Mutating a minibinder against the bacterial ribonuclease P protein component

Target sequence: MPNPSGKTFGFSKRHRLSSKRTIDGLFRKGEFRSRGYLKFRYRSTEEGYTRVVISISKRAGNSPQRNRIKRLIRESLRLSGHLHHRSIDCGIFITRAPQKPPTLAEIQGYIAWFFSHLPDESSTSVE

Starting binder sequence: GEEEARRVRRESRGFIAAFREILANAGSPTAQEDFVDLMEAHGEFRDRVRQGSEEAKAAYRAGRSEIYSLMTAIHGAVFQ

Here is the predicted structure of the unmutated complex.
């Protein structure tokens, strides 16, 4: 059972953004980025880690297909360590059906792009 | 200047009307994606205003609270 350090690249409950008030703030004041078929809305926080809400349009597939896409996004976040390297609230959206089934590699690439193009953490965001 | 501020006020009124339409049609099967797309377009508009004059920014702020109110209402109606 090796896990003496306590550090993991997990997508645990703490990384899930669920407060309506917090999500409202993200919708009102968040910045917007797009890459591939993923759309990102984010804002800086003082939490010390990243929280995520995922919303997949019903046009992207039936319930099992949408749940599969959510799993791929969570797996990409879990594998990458991004959730622990930045302190943001983030919404990840698909609003148009992808032309072919999404792959983990594609989603990993889009998410890596997003995190690498965030402003420097020392920067002050203006709303 | 004043021409820029007039364009910002006009565009803000357009966004208010578009957000109101989404709220009125919150039961639509496309409501969630329409809302996300409109928020993106509005963010692009805000980015242009940020690069503009103080008159443009004041014009944007004059319409901002209604847009925020609509976003909150749509969130409650569409993502439940």
């Amino acid at each position: 059972m090796p896990n003496p350090s306590g550090k993991t690249f997990g997508f645990s409950k703490r990384h899930r953004l669920s407060s309506k008030r917090t999500i409202d703030g993200l919708f009102r004041k968040g910045e917007f980025r797009s890459r591939g078929y993923l759309k990102f809305r984010y804002r800086s926080t003082e939490e010390g880690y990243t929280r995520v809400v995922i919303s997949i349009s019903k046009r992207a597939g039936n319930s099992p297909q949408r749940n599969r896409i959510k799993r791929l996004i969570r797996e990409s976040l879990r594998l990458s360590g991004h959730l622990h390297h930045r302190s943001i609230d983030c919404g990840i959206f698909i609003t148009r059906a992808p032309q072919k089934p999404p792959t983990l590699a594609e989603i990993q690439g889009y998410i890596a792009w997003f995190f690498s193009h965030l402003p420097d953490e020392s920067s002050t965001s203006v709303e | 200047g004043e021409e820029e501020a007039r364009r910002v006020r006009r565009e803000s009124r357009g966004f208010i009307a578009a957000f109101r339409e989404i709220l009125a049609n919150a039961g639509s099967p496309t409501a969630q994606e329409d809302f996300v797309d409109l928020m993106e377009a509005h963010g692009e508009f805000r980015d242009r205003v940020r690069q503009g004059s103080e008159e443009a920014k004041a014009a944007y702020r004059a319409g901002r609270s209604e847009i925020y109110s609509l976003m909150t209402a749509i969130h409650g109606a569409v993502f439940q």

However plausible they look, all the structures and binding effects here are computed, not measured.

1. The candidate V36F+D37E+M71F is computed to be strongly unfavorable, with no reliable placement on the target. In binder helix 2, V36 rests against target F93 and T95, while D37 pairs with target K39 and R96 and hydrogen-bonds to T95. M71, in helix 3, meets target R28. Crowding by the larger side chains is plausible, but no single mutation can be blamed. The starting sequence remains the working design.

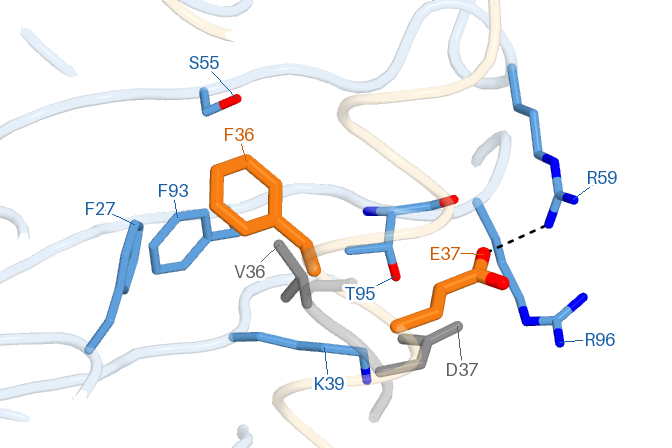
V36F and D37E near target K39, F93, T95 and R96, with old side chains in gray, new ones in orange and target residues in blue. These views use one predicted model apiece and draw its polar contacts as dashes; only those that persist from model to model count as bonds in the text.

2. H75F underperforms badly in silico and yields no trustworthy complex. The histidine, in binder helix 3, lies against target K20, I23 and F27 and hydrogen-bonds to D24. Phenylalanine keeps a ring but cannot make that bond, which suggests that this site wants a polar group as well.

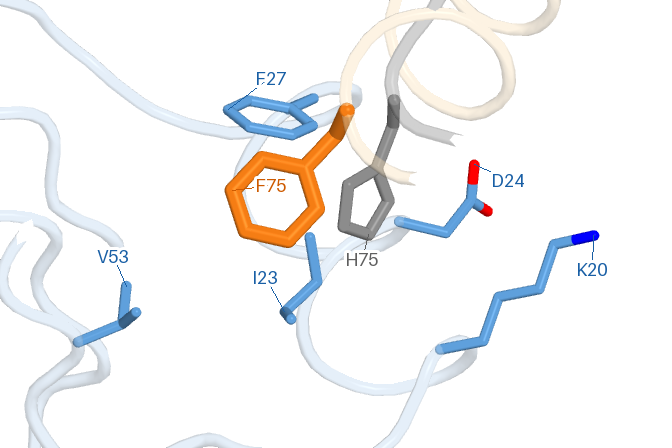
H75F with target K20, I23, D24 and F27.

3. E33I+D47K+H75Q is heavily disfavored by the calculation, which cannot settle on a binding mode. Isoleucine cannot reproduce the salt bridges from binder E33 to target R59 and R96, and glutamine removes the ring at 75. D47K should relieve a repulsion from target E31, but any benefit is hidden in the combination.

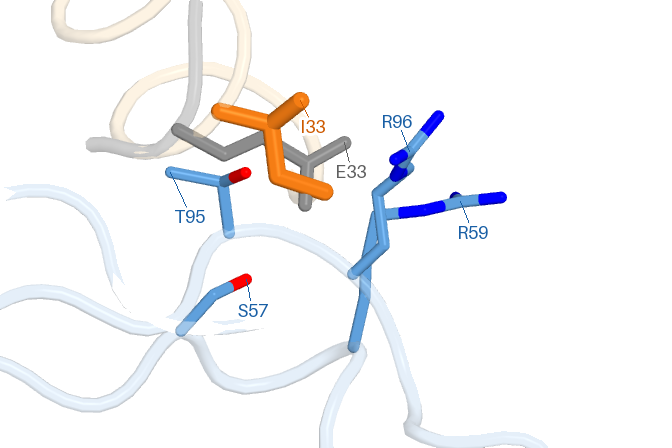
E33I with target S57, R59, T95 and R96.

4. With E33W+F35Y+R46H, the modelled interface deteriorates severely, leaving no dependable structure. All lie in binder helix 2: E33 loses its charge, F35 gains a hydroxyl beside target F27, and histidine replaces an arginine that reaches target E31 and the G30 backbone. Any of these could be responsible.

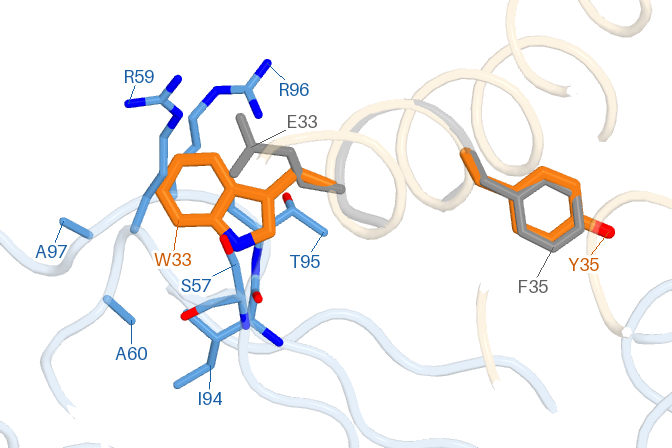
E33W and F35Y, laid onto the earlier design's pose, near target S57, R59, T95 and R96.

5. R46L is computed to be very unfavorable, and the binder's position becomes uncertain. Leucine can supply neither the salt bridge to target E31 nor the hydrogen bond to the G30 backbone. These apparently matter more than the arginine's uncomfortable proximity to the positive charge of target R41.

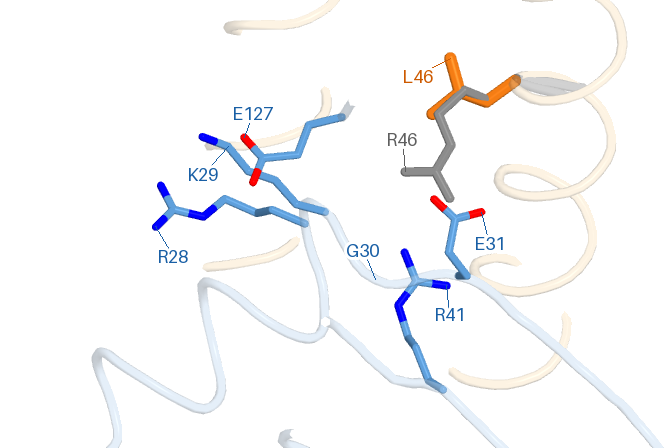
R46L, laid onto the earlier design's pose, near target G30, E31 and R41.

6. S12A+E44R+H75Y outperforms the starting sequence in silico and becomes the working design. Binder Y75 gives up the histidine's contacts with target K20 and D24, keeps I23 and F27, and reaches F93 while hydrogen-bonding to S55. Binder Q32 also engages target S57 and the K58 backbone, though binder D37 loses its bond to target T95. Positions 12 and 44 make no lasting contact before or after, so the tyrosine is the likeliest contributor, although it is not tested alone.

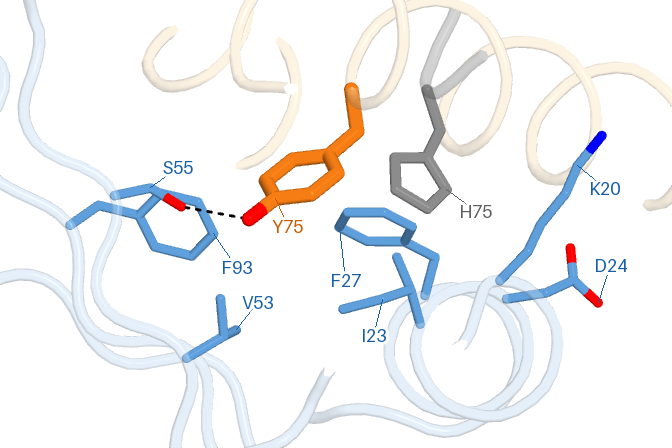
H75Y with target I23, D24, F27, S55 and F93.

7. The modelled interface deteriorates with E40D+R46A+Y68H, and the working design stands. Binder D40 keeps the salt bridge to target K39 and adds a hydrogen bond to S34. H68, in helix 3, stays against target F27 and R28 and bonds to the R28 backbone. Alanine at 46, however, loses all the arginine's interactions, which probably outweighs those additions.

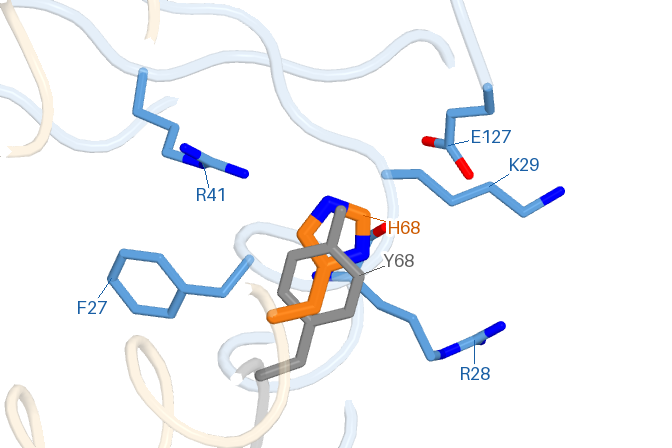
Y68H with target F27 and R28.

8. Y68F+F79A+Q80R is strongly disfavored, and no convincing complex emerges. Binder F79, at the end of helix 3, covers target S55 and F93, a surface that alanine would presumably leave exposed. Y68F removes only a hydroxyl near target F27 and R28, and Q80 has no persistent contact to lose. That makes F79A the natural suspect, without proving it.

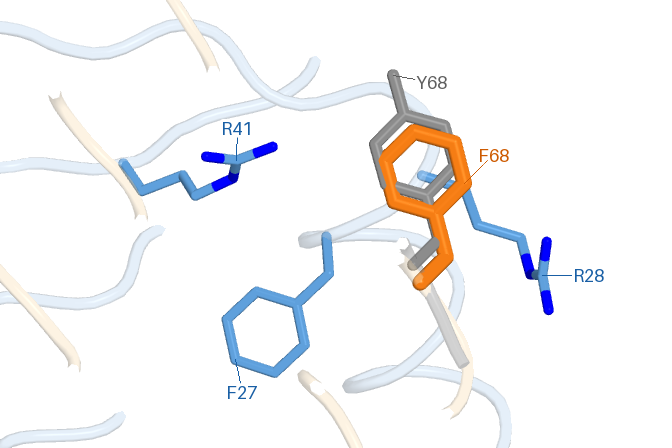
Y68F with target F27, R28 and R41.

9. R46K underperforms the working design in silico. Lysine keeps the hydrogen bond to the target's G30 backbone and still sits near R41, but loses the E31 salt bridge and a contact with E127. Charge alone seems insufficient here; arginine's longer, branched end is probably better able to span G30 and E31.

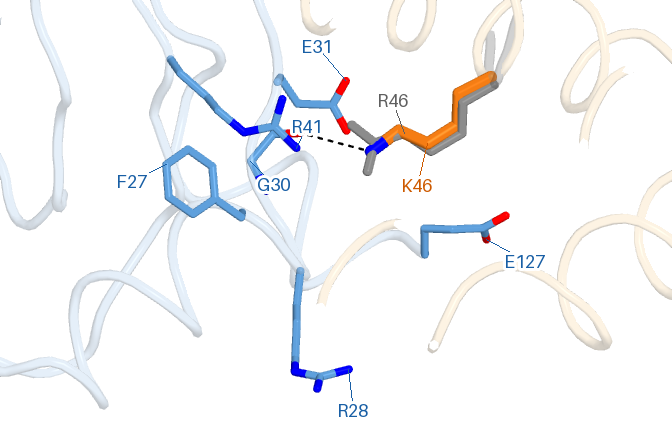
R46K with target G30, E31, R41 and E127.

10. S65D is computed to be favorable and joins the working design. The serine in binder helix 3 only grazes target R28, whereas aspartate forms a salt bridge with it. A marginal contact becomes a complementary charge pair, the most direct explanation for the predicted gain.

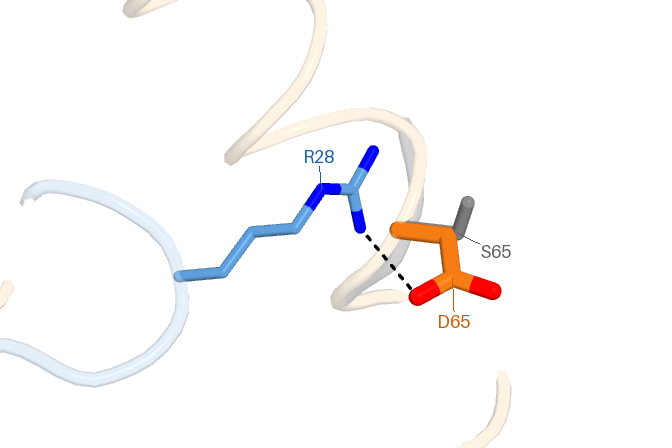
S65D with target R28.

11. The candidate E33S+R50K+Y75F underperforms by a wide margin in silico. Binder S33 trades salt bridges to target R59 and R96 for hydrogen bonds to S57 and R59. Neither K50 nor binder R46 now pairs with target E31. F75 retains target I23 and F27 but loses F93 and the S55 hydrogen bond. With losses spread so widely, the cost cannot be assigned to one mutation.

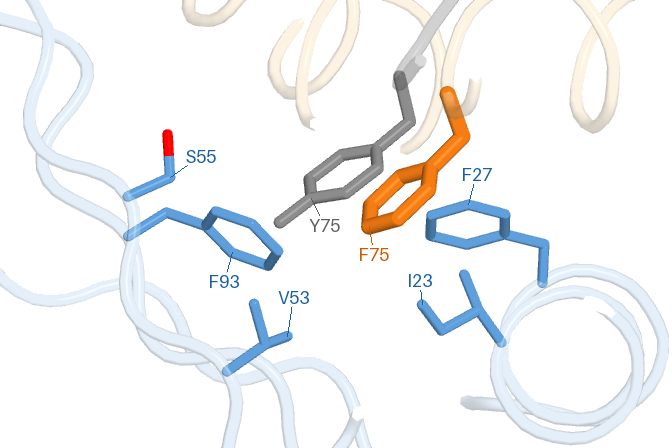
Y75F with target I23, F27, S55 and F93.

12. With G76F the modelled interface improves, and the mutation is carried forward. Glycine at this position in binder helix 3 offers the target nothing, whereas the new ring lies against target K20 and I23. It probably helps by burying isoleucine and the aliphatic part of lysine, and replacing glycine may also steady the helix.

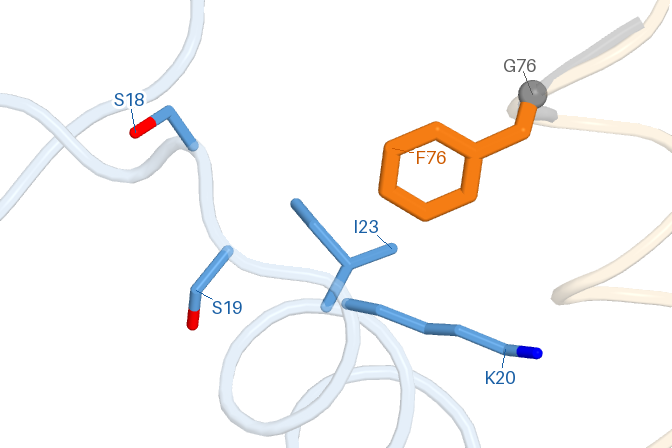
G76F with target K20 and I23.

13. V36D+E40I+R46Y is computed to be highly unfavorable, with no credible docking. Binder V36 nestles among target K39, F93 and T95, where a partly buried carboxylate would probably be costly. E40I removes the salt bridge to target K39 and a hydrogen bond to S34, and R46Y removes a charged partner of target E31. Their separate effects are unresolved.

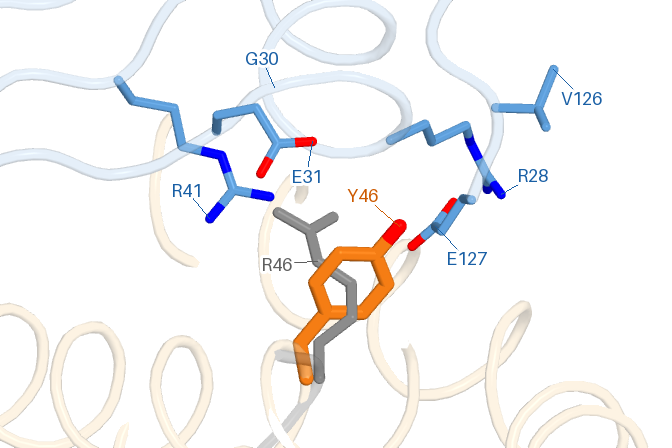
R46Y, laid onto the earlier design's pose, near target G30, E31 and R41.

14. E33V+H42Q+G43S is favored by the calculation and becomes the working design. Binder V33 still touches target R59 and T95, although the salt bridges to R59 and R96 are gone. Further along helix 2, Q42 brushes target R41 and S43 gains a contact with target F32. The added contact and the replacement of a helical glycine may help, but the credit belongs to the set. Evidently an acid at 33 is dispensable here.

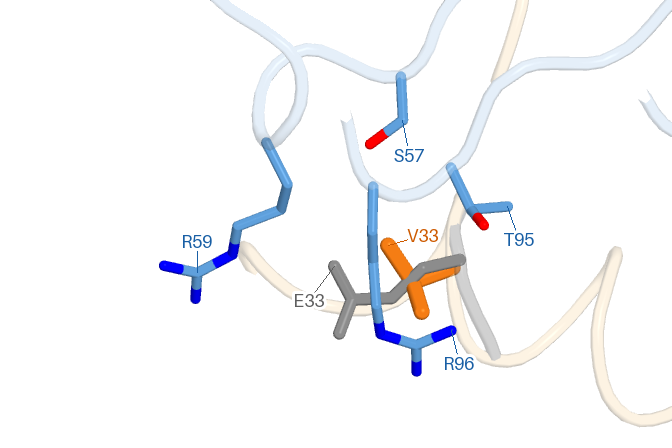
E33V with target S57, R59, T95 and R96.

15. The modelled interface deteriorates sharply with V33F+M39F+F79L. Binder M39 lies among target F27, F32, R41 and F93, and phenylalanine keeps only F27. F33 loses target T95 and scarcely reaches R59, while L79 keeps target S55 but loses F93. All the replacements are hydrophobic, so shape appears to be the problem; a flexible methionine may fit where a rigid ring cannot.

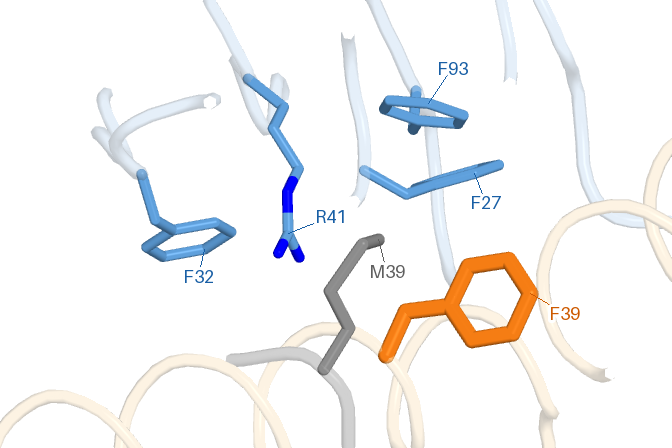
M39F with target F27, F32, R41 and F93.

16. P29Q+M39W+F79Y is markedly disfavored by the calculation. Binder W39 touches target L26, F27, R41 and F93 but loses F32, and Y79 loses target F93. In the loop before helix 2, Q29 meets target K58 in place of the proline's backbone hydrogen bond to R59. The binder shifts, with its A31 and D34 now engaging target R59 and its Q32 releasing target S57 and K58. The bulky tryptophan may drive this, though it is not isolated.

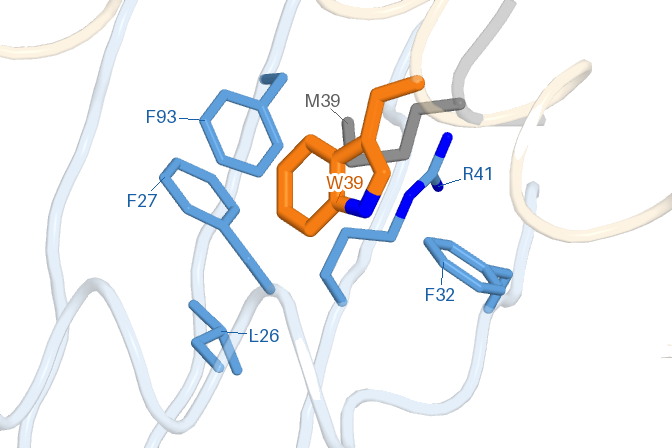
M39W with target L26, F27, F32, R41 and F93.

17. V33E+R46K+R64S is computed to be roughly neutral and is not kept. Binder E33 recovers the salt bridges to target R59 and R96, while K46 loses its polar links to target G30 and E31, and S64 gives up a faint contact with target E127. Since R46K alone was unfavorable earlier, the glutamate may be compensating, or the lysine may cost less in this background.

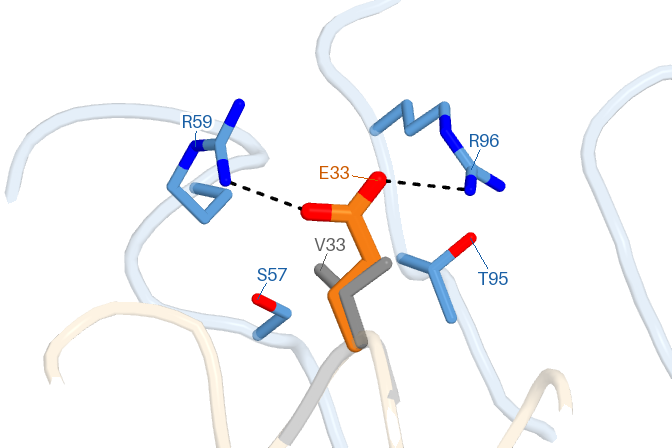
V33E with target S57, R59, T95 and R96.

18. Y75S greatly underperforms the working design in silico. Serine keeps only the contact with target F27, losing I23, F93 and the S55 hydrogen bond, and the binder moves on the target. A hydroxyl alone is not enough; the ring seems necessary both to fill the space and to carry that hydroxyl to target S55.

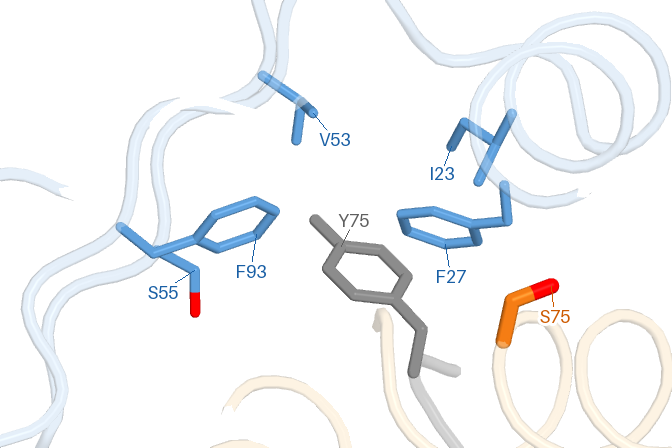
Y75S with target I23, F27, S55 and F93.

19. R64S leaves the modelled interface essentially unchanged and is not adopted. The arginine in binder helix 3 only skims E127, the last residue of the target chain, and serine makes no stable contact. So peripheral an interaction appears to contribute little.

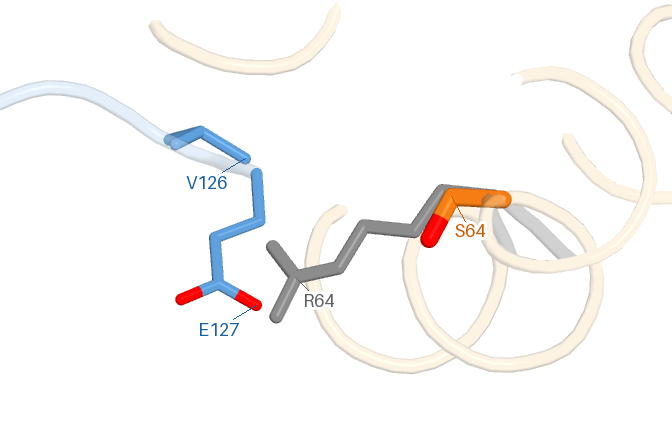
R64S with target V126 and E127.

The best design is candidate 14, which carries S12A+E33V+H42Q+G43S+E44R+S65D+H75Y+G76F. It far outperforms the start in silico, and its interface is predicted with confidence.

Final binder sequence: GEEEARRVRREARGFIAAFREILANAGSPTAQVDFVDLMEAQSRFRDRVRQGSEEAKAAYRAGRDEIYSLMTAIYFAVFQ

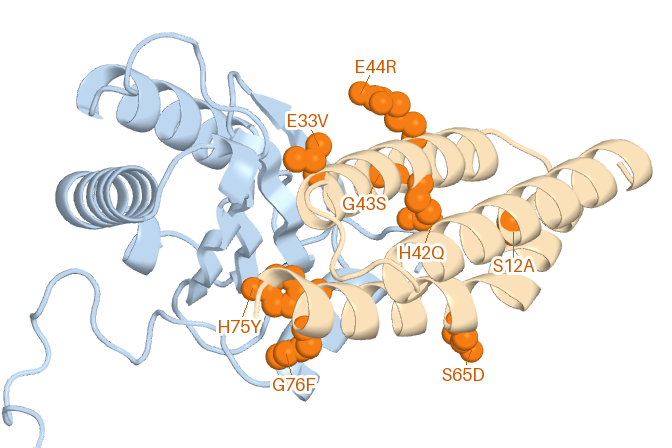
The whole final complex, with the target in pale blue, the binder in pale orange and side chains that differ from the start as orange spheres.

The predictions favor a binder whose helices 2 and 3 closely cover the hydrophobic surface formed by target I23, F27, F32 and F93. Binder position 75 prefers an aromatic ring with a polar group, best supplied among those tried by tyrosine reaching target S55. Phenylalanine at 76 extends the coverage to target K20 and I23. Binder V36, M39 and F79 all meet target F93 and look best left alone, although they were only changed in combinations.

Around that surface, the calculations favor complementary charges: aspartate at binder 65 for target R28, and arginine at 46 for target E31 and the G30 backbone. The final model also pairs binder R50 with target E31, binder D37 with target R96, and binder E40 with target K39. Position 33 accommodates valine or glutamate, and 64 accepts serine as readily as arginine. The changes to avoid, on these predictions, are shrinking the ring at 75 or stripping its polar group, replacing R46 with an uncharged residue and, less certainly, forcing large rings into 36 or 39.